# Side-chain recognition between a nanobody and a bacterial HEPN domain protein

The target, a bacterial HEPN domain-containing protein: MNGSERDPLDPPLWLDDAEEDLRAALLFQERKDFAPRHACWYALQSAEKWLKGLTVLDQRTHQRTHNLRDLLPESADLSVSGADLDHLTAVGVAGRYPDAGSPPTFEDARRAVGLAGTIYDLVAAEFERRGAIN

The starting binder, a nanobody, numbered sequentially along its chain: QVQLQESGGGLVQAGGSLRLSCAASGYTSSINWMGWYRQAPGKEREFVAAIGRLGFALYADSVKGRFTISRDNAKNTVYLQMNSLKPEDTAVYYCAASSGLFSDDPYWGQGTQVTVSS

Modelled complex:
Amino acid sequence: MNGSERDPLDPPLWLDDAEEDLRAALLFQERKDFAPRHACWYALQSAEKWLKGLTVLDQRTHQRTHNLRDLLPESADLSVSGADLDHLTAVGVAGRYPDAGSPPTFEDARRAVGLAGTIYDLVAAEFERRGAIN
Amino acid sequence: QVQLQESGGGLVQAGGSLRLSCAASGYTSSINWMGWYRQAPGKEREFVAAIGRLGFALYADSVKGRFTISRDNAKNTVYLQMNSLKPEDTAVYYCAASSGLFSDDPYWGQGTQVTVSS
Repeated sequence: MNGSERDPLDPPLWLDDAEEDLRAALLFQERKDFAPRHACWYALQSAEKWLKGLTVLDQRTHQRTHNLRDLLPESADLSVSGADLDHLTAVGVAGRYPDAGSPPTFEDARRAVGLAGTIYDLVAAEFERRGAIN
Repeated sequence: QVQLQESGGGLVQAGGSLRLSCAASGYTSSINWMGWYRQAPGKEREFVAAIGRLGFALYADSVKGRFTISRDNAKNTVYLQMNSLKPEDTAVYYCAASSGLFSDDPYWGQGTQVTVSS
């Protein structure tokens, strides 16, 4: 935004929702009476919203997808591996439907929550670098 | 190399409060998440709280509402304010620091004992 006023569709709305989803993911991760897929789903939702916040900040049209690689903005300098993004995408969507495959494990849930938190940190640092937050 | 030093543990009566501190030194620019874990005798080390570089805090359900984590980035120090303490909070509390949340290989402090008497 080269000196123009900001669009009223503000990236902090996505960050707020991403934070809530990460808190939900942690809660589900702690509850052994729930299937691990719930924590994985909310970890994916959190990561998506963090990355969509960057998309909105870049004034790009956000994509309606759960694929984290597709959400990574070209202008972002995020040091996350594509394999980690693929893994989080896979475990986050794996439990949406009953199937004969392998459901996410408790270890998958712990890793998913951790990766969502790592993505939070990298995105927050990028927002700070761009002067979008203090 | 990052070194972590905890302080502030001790003996307190149930319902009381303690404030733990953890100062990081060394090469701290790679540290994004700081937090606290605890371990009671005969139990596994469990997550208590963590805070990111910009102040986003996460809490284990068992301490939510009673414990507050905070961070002073200028001093590379994290704090854990523990209120309404219960005997179940008795444990050695370990500071942890890492580049990612729940990293497999975080830096650990030496631990500080918290004992809550009934």

All structures and binding outcomes here were predicted by computation, and none was measured.

## 1. Position 102

Phe102→Thr in the binder produced looser predicted binding than the starting design, which was the initial baseline. The ring, in CDR3, had lain against the target's Leu26, Val113 and Gly114, and with threonine no reliable complex emerged. A short, polar side chain probably could not cover that nonpolar patch.

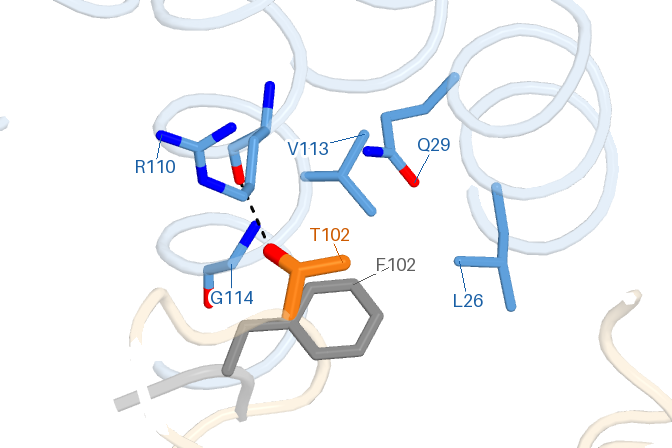
Phe102→Thr near target Leu26, Val113 and Gly114, with the old side chain gray, the new one orange and target residues blue. Here and below, any dashes link polar atoms that lie close in one sampled model; the text counts only contacts that most of the models share.

## 2. Position 56

Phe56→Val in CDR2 strongly disfavored modelled binding. Phenylalanine had rested against target Glu19, Leu22, Arg23 and Tyr120, whereas the variant could not be placed with confidence. Valine is also hydrophobic, but presumably lacked the reach to span these residues.

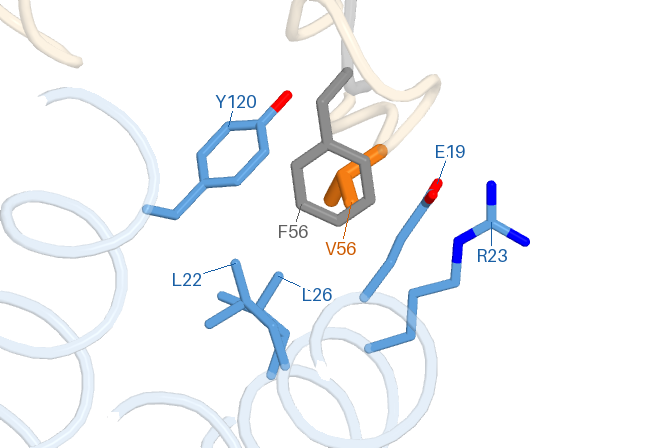
Phe56→Val beside target Glu19, Leu22, Arg23 and Tyr120.

## 3. Positions 56 and 59

With Phe56→Ile/Tyr59→Lys, the binder was predicted to bind much more loosely, and its docking became uncertain. Tyr59 had only grazed target Leu26, so the well-packed Phe56 was the likelier loss. Isoleucine, like valine, branches close to the backbone and may have fitted poorly, although the added lysine could also have contributed.

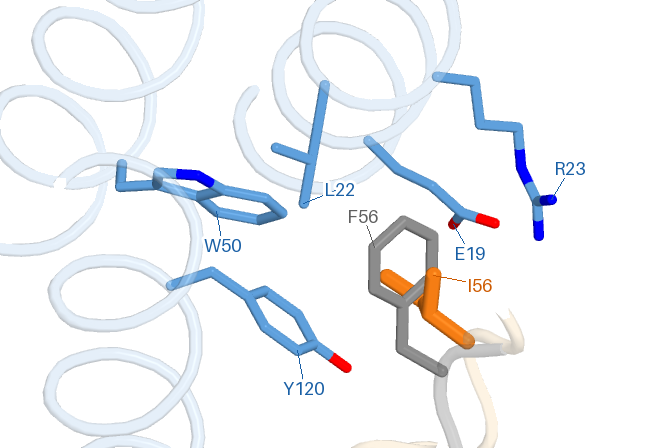
Phe56→Ile among target Glu19, Leu22, Arg23, Trp50 and Tyr120.

## 4. Position 101

The Leu101→Phe variant and the baseline were computed to bind about equally. In CDR3, leucine had lain over target Gly117. Phenylalanine kept that contact, reached Leu26 and formed a backbone hydrogen bond to Asp121. A helical glycine leaves a shallow surface that could plausibly accept either hydrophobe, but the extra contacts brought no evident gain, and Leu101 stayed.

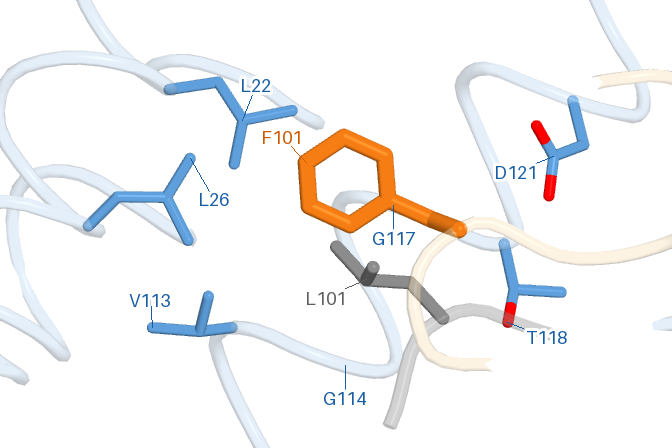
Leu101→Phe with target Leu26, Gly117 and Asp121.

## 5. Position 32

The Asn32→Ile mutant was expected to bind less avidly than the baseline. Both side chains, in CDR1, packed against target Asp121, so the contacts alone did not explain the decline. Isoleucine may have shielded the carboxylate from water while offering no polar partner in return.

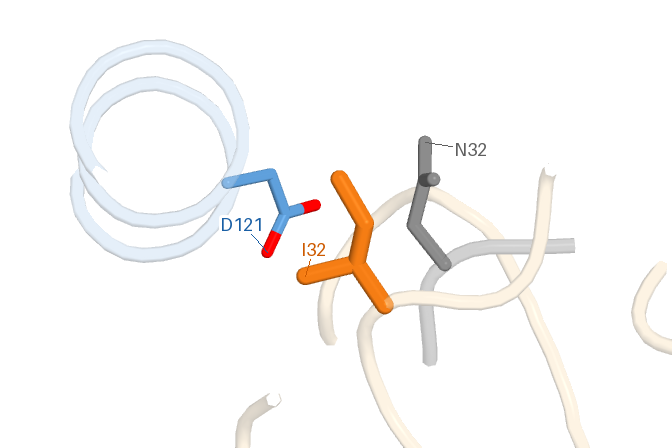
Asn32→Ile next to target Asp121.

## 6. Position 32

Asn32→Gly produced tighter predicted binding, and this variant became the baseline. Glycine gave up the contact with target Asp121, while the binder's Arg53 gained packing against Ala125. Removing the side chain may have let the neighboring loops settle more favorably, suggesting that asparagine's contact had been worth little.

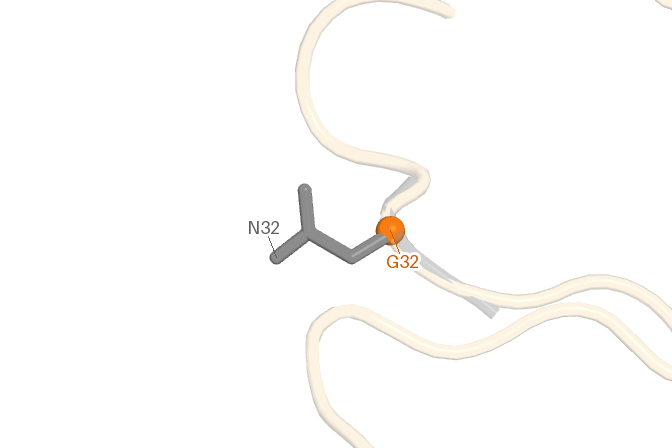
Asn32→Gly, with the old binder laid onto the new pose and no target residue close enough to be drawn.

## 7. Positions 32, 56, 57 and 106

Gly32→Arg/Phe56→Leu/Ala57→Ser/Pro106→Tyr strongly disfavored predicted binding and left no dependable pose. Gly32 and Pro106 had made no lasting target contact, Ala57 had a backbone hydrogen bond to target Arg23, and Phe56 had filled the site by Leu22 and Tyr120. Disturbing that stretch of CDR2 was one possible cause, but no single swap could be blamed.

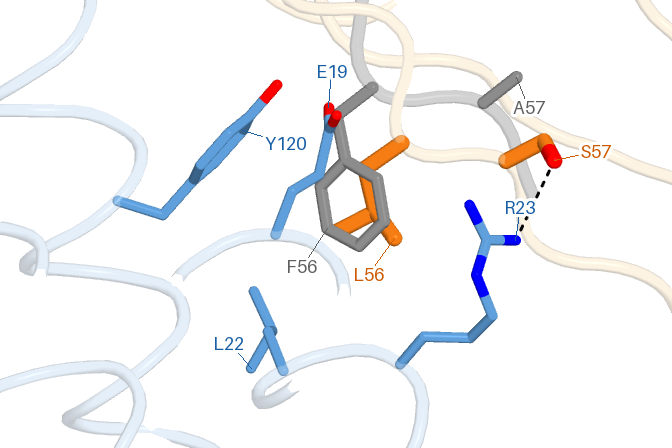
Phe56→Leu/Ala57→Ser near target Glu19, Leu22, Arg23 and Tyr120.

## 8. Positions 52, 57, 100 and 101

Given Gly52→Asp/Ala57→Leu/Gly100→Leu/Leu101→Asp, the binder was modelled as binding far more loosely, with no well-defined placement. Gly52 had skimmed target Tyr120 and Gly100 had skimmed Asp121, while Ala57 and Leu101 had made backbone hydrogen bonds to Arg23 and Asp121, respectively. The new aspartates may have been repelled by Asp121, and the leucines may have crowded the interface.

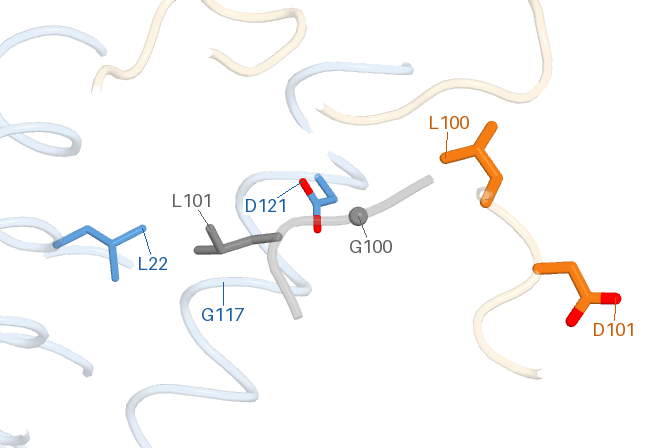
Leu101→Asp/Gly100→Leu, laid onto the earlier design's pose, with target Leu22, Gly117 and Asp121.

## 9. Positions 56 and 57

The Phe56→Leu/Ala57→Pro variant and the baseline came out about level in predicted binding. Leu56 kept target Glu19 and Tyr120 but lost Leu22 and Arg23, and Pro57 only brushed Arg23, without alanine's hydrogen bond.

Elsewhere, the binder's Trp33 gained packing on Asp121, Arg53 a backbone hydrogen bond to it, and Asp61 packing on Leu27. Arg53 lost Ala125 and its salt bridge to Glu128, and Leu54 lost its backbone bond to Tyr120. Gains and losses apparently cancelled, and neither swap was kept.

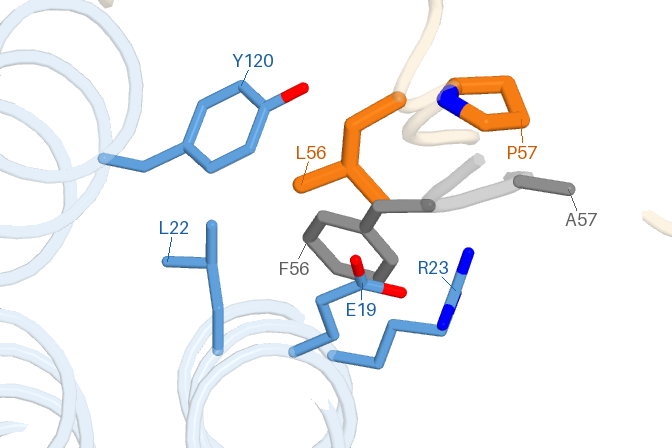
Phe56→Leu/Ala57→Pro beside target Glu19, Leu22, Arg23 and Tyr120.

## 10. Positions 53, 58, 101 and 102

The Arg53→Lys/Leu58→Tyr/Leu101→Tyr/Phe102→Val mutant was expected to bind far less avidly, and no trustworthy complex was obtained. Arg53 had packed on target Ala124 and Ala125 and paired with Glu128, Leu101 had bonded to Asp121 through the backbone, and Leu58 and Phe102 had shared Leu26. Shrinking Phe102 echoed variant 1 and probably uncovered the same patch, though the other swaps may have added to the cost.

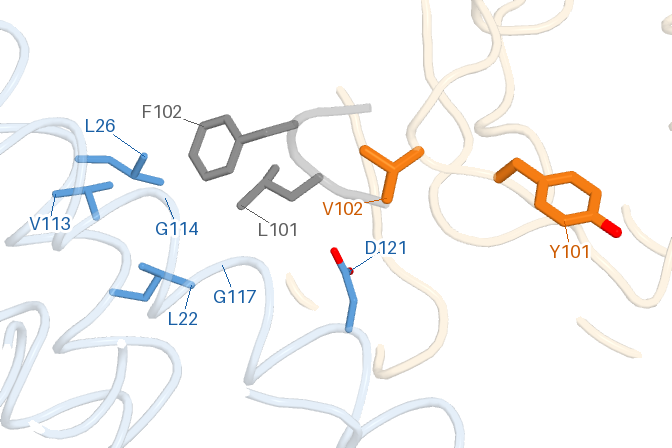
Phe102→Val/Leu101→Tyr, laid onto the earlier design's pose, near target Leu26, Val113, Gly114 and Gly117.

## 11. Positions 33, 53, 54 and 100

Trp33→Asp/Arg53→Trp/Leu54→Val/Gly100→Ala produced much looser computed binding and an unresolved pose. Trp33 had packed on target Tyr120 and hydrogen-bonded to Asp121, which Gly100 lightly touched. Leu54 had lain against Tyr120, Ala124 and Ile133. Aspartate at 33 would set like charges together, and tryptophan at 53 could not keep the salt bridge to Glu128. Either might have mattered.

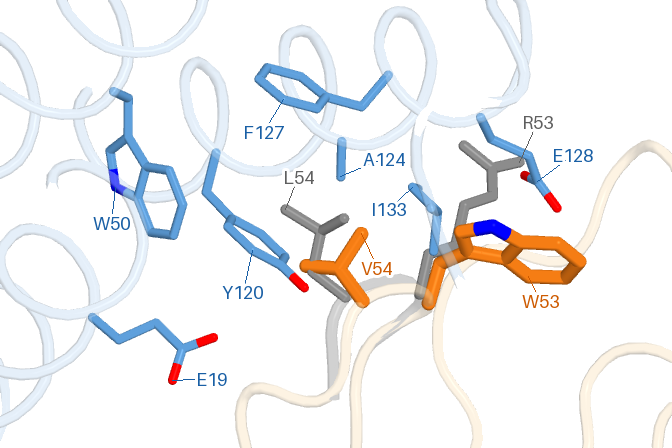
Leu54→Val/Arg53→Trp, laid onto the earlier design's pose, with target Tyr120, Ala124, Glu128 and Ile133.

## 12. Positions 33 and 57

Trp33→Val/Ala57→Tyr heavily disfavored predicted binding, again without a credible docking. Valine could supply neither the indole's broad face for target Tyr120 nor its hydrogen-bond donor for Asp121. Tyrosine meanwhile added bulk where Ala57's backbone had met Arg23. Both variants lacking Trp33 had now fared badly, which suggested a need for it without isolating one.

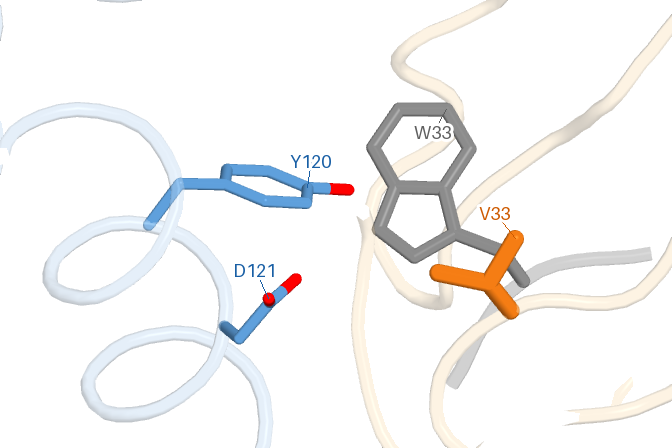
Trp33→Val facing target Tyr120 and Asp121.

## 13. Positions 57 and 59

Once Ala57→Pro/Tyr59→Trp was introduced, the binder was predicted to bind more tightly, and both swaps entered the baseline. Pro57 preserved the backbone hydrogen bond to target Arg23, and Trp59 packed against that arginine, where tyrosine had held no stable contact. The binder's Asp61 gained Leu27, while Leu54 stopped packing on Tyr120.

An indole is a good partner for arginine's long, flat-tipped side chain. Proline, which can still accept a hydrogen bond at its carbonyl, may have stiffened the loop. Their separate shares were unknown.

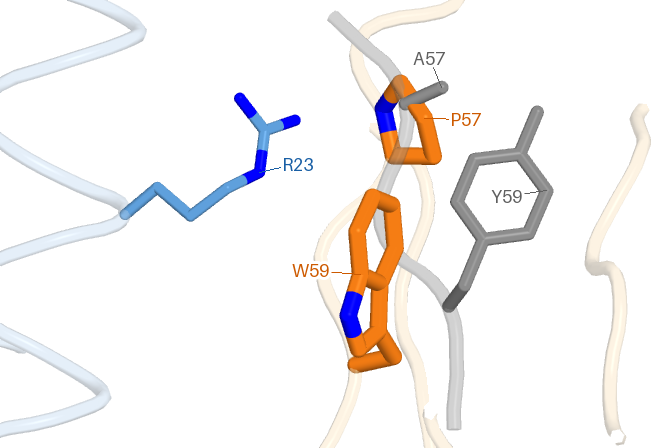
Tyr59→Trp/Ala57→Pro around target Arg23.

## 14. Position 56

Against the new baseline, the Phe56→Leu variant was computed to bind more weakly and was set aside. Leucine retained target Glu19, Trp50 and Tyr120 but lost Leu22 and Arg23, and the binder's Phe102 lost Arg110. Tested alone, leucine thus appeared to fill the site less completely than phenylalanine, although it supported a defined complex where valine had not. In variant 9, the accompanying proline may have masked this cost.

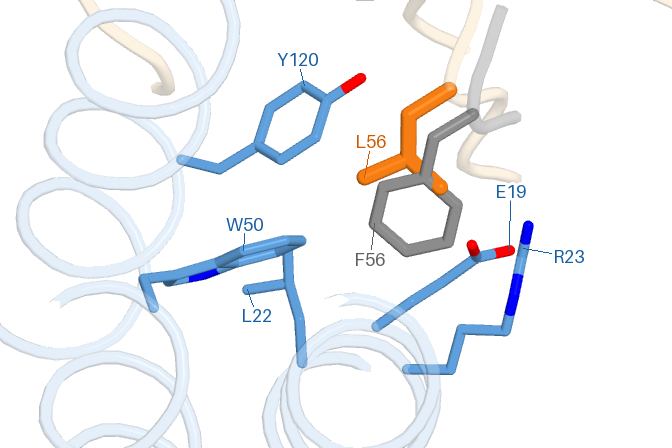
Phe56→Leu among target Glu19, Leu22, Arg23, Trp50 and Tyr120.

## 15. Positions 32, 52, 54 and 56

The Gly32→Arg/Gly52→Ala/Leu54→Ala/Phe56→Leu mutant was expected to bind more avidly, and the whole set passed into the baseline. Arg32 formed a salt bridge with target Asp121, which glycine had hardly touched, and packed against it and Leu122. Ala52 nestled against Tyr120 and Asp121. Ala54 gave up Ala124, Glu128 and Ile133, packed on Tyr120, and moved its backbone hydrogen bond from Tyr120 to Asp121. Leu56 kept only Glu19 and Tyr120.

There were other costs. The binder's Trp33 left Tyr120, Leu58 left Leu26, Arg53 lost a salt bridge to Asp121, and Asp104 approached the like-charged Glu107.

The alanines may have let CDR2 sit closer to the helix while Arg32 took over the pairing with Asp121. Context evidently mattered, since Arg32 and Leu56 had both appeared in variant 7 and Leu56 alone had been unfavorable.

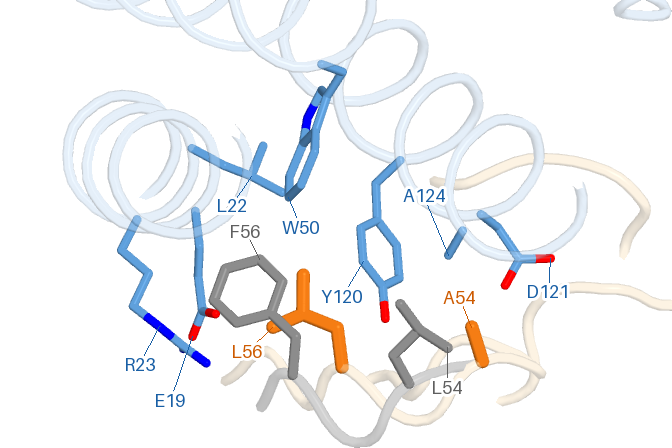
Phe56→Leu/Leu54→Ala near target Glu19, Tyr120, Asp121 and Ala124.

## 16. Positions 32 and 101

Arg32→Asn/Leu101→Gln produced far looser predicted binding, and the model no longer settled on a pose. Asparagine could not reproduce Arg32's salt bridge to target Asp121. Leu101 had by now covered Val113, Gly114 and Gly117, with a backbone hydrogen bond to Thr118, and glutamine brought a polar amide to that largely nonpolar surface. Either loss could have driven the result.

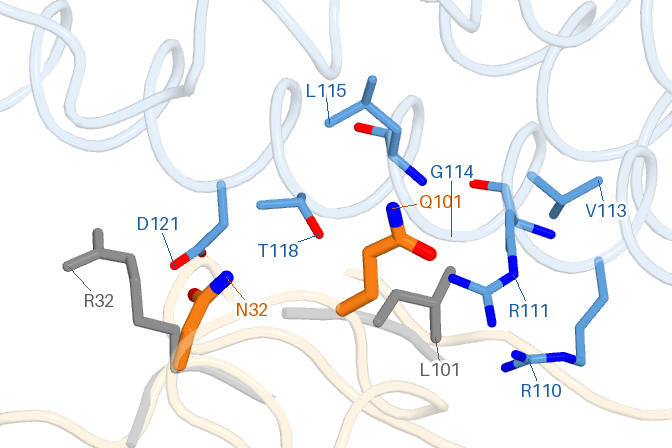
Leu101→Gln/Arg32→Asn, laid onto the earlier design's pose, with target Val113, Gly114, Thr118 and Asp121.

## 17. Positions 54, 57, 59 and 104

Ala54→Leu/Pro57→Ser/Trp59→Tyr/Asp104→Glu strongly disfavored modelled binding. Leu54 lay on target Ala124 and Glu128 in place of Tyr120 and Asp121. Ser57 kept the backbone bond to Arg23, but Tyr59 abandoned that residue and merely grazed Leu26 and Glu30. Glu104 lost aspartate's salt bridges to Arg110 and Arg111 while staying near Glu107.

The binder's Arg53 regained Glu128 but lost its backbone bond to Asp121, Ala52 also left Asp121, and Arg32 left Leu122. This pattern suggested that the larger residue at 54 had displaced CDR2, although the swaps could not be separated.

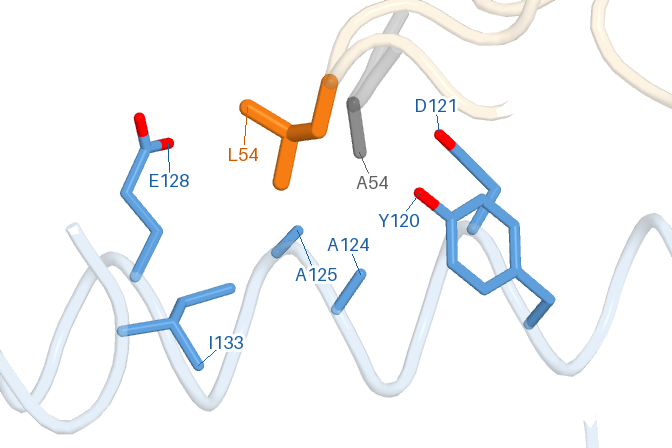
Ala54→Leu with target Tyr120, Asp121, Ala124 and Glu128.

## 18. Positions 58, 100, 101 and 104

With Leu58→Met/Gly100→Glu/Leu101→Met/Asp104→Glu, the binder was predicted to bind more loosely. Met58 added target Arg23 and Leu26 to leucine's contact with Leu22, whereas Met101 lost Val113 but kept Gly114, Gly117 and the bond to Thr118. Glu100 brought a negative charge near Asp84, where glycine had just skimmed Thr118. Glu104 again lost the salt bridges to Arg110 and Arg111 and remained beside Glu107. Poorer electrostatics probably outweighed any gain in packing.

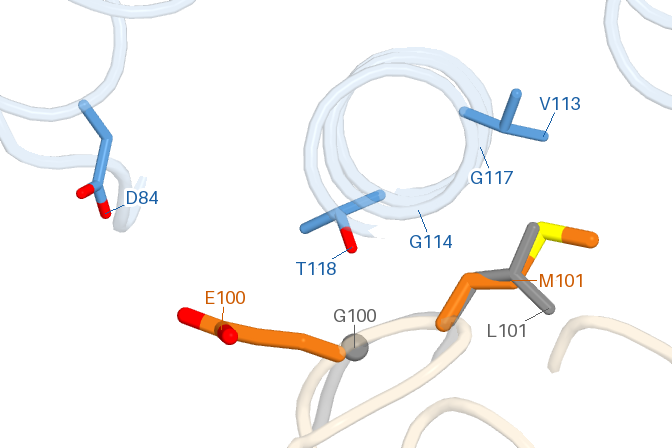
Leu101→Met/Gly100→Glu near target Asp84, Val113, Gly114, Gly117 and Thr118.

## The final design and the target's preferences

Variant 15 was the best overall, with a confidently modelled interface and predicted binding far stronger than at the start. It carried Asn32→Arg/Gly52→Ala/Leu54→Ala/Phe56→Leu/Ala57→Pro/Tyr59→Trp.

Its sequence: QVQLQESGGGLVQAGGSLRLSCAASGYTSSIRWMGWYRQAPGKEREFVAAIARAGLPLWADSVKGRFTISRDNAKNTVYLQMNSLKPEDTAVYYCAASSGLFSDDPYWGQGTQVTVSS

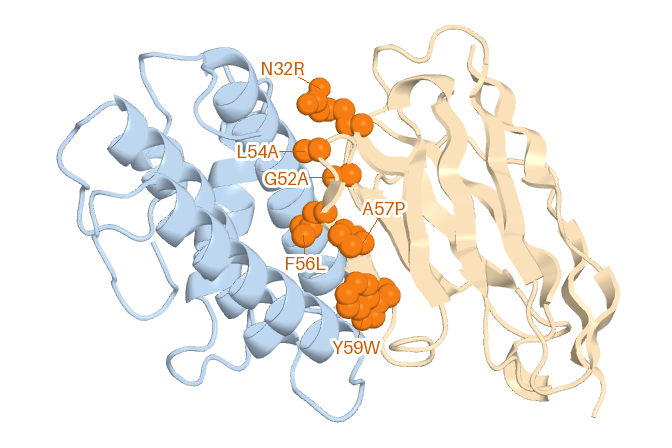
The final complex, with the target pale blue, the binder pale orange and side chains that differ from the start as orange spheres.

The predictions favored hydrophobic cover for the target's helical face: the binder's Phe102 on Leu26, Val113 and Gly114, and leucine at 101 over Gly117, where phenylalanine had earlier served equally. The binder's Phe47, Leu58 and Asp61 lay on Leu26, Leu22 and Leu27, respectively, and Trp33 ended up packed and hydrogen-bonded at Gly117. Position 56, by target Glu19 and Tyr120, called for a large hydrophobe. Phenylalanine was preferred in the direct comparison, and leucine was tolerated alongside other swaps.

Around the charged residues, the predictions favored combinations. Target Asp121 was best met by Arg32, with small alanines at 52 and 54 and backbone hydrogen bonds from 53 and 54. Target Arg23 suited Pro57 with Trp59, and Arg110 and Arg111 paired with aspartate at 104 but not glutamate.

The clearest things to avoid were valine at 56, threonine at 102 and isoleucine at 32. On the weaker evidence of combined swaps, the predictions also disfavored losing Trp33, polar residues at 101, renewed bulk at 54 in the final arrangement, and acidic side chains near target Asp121 or Asp84.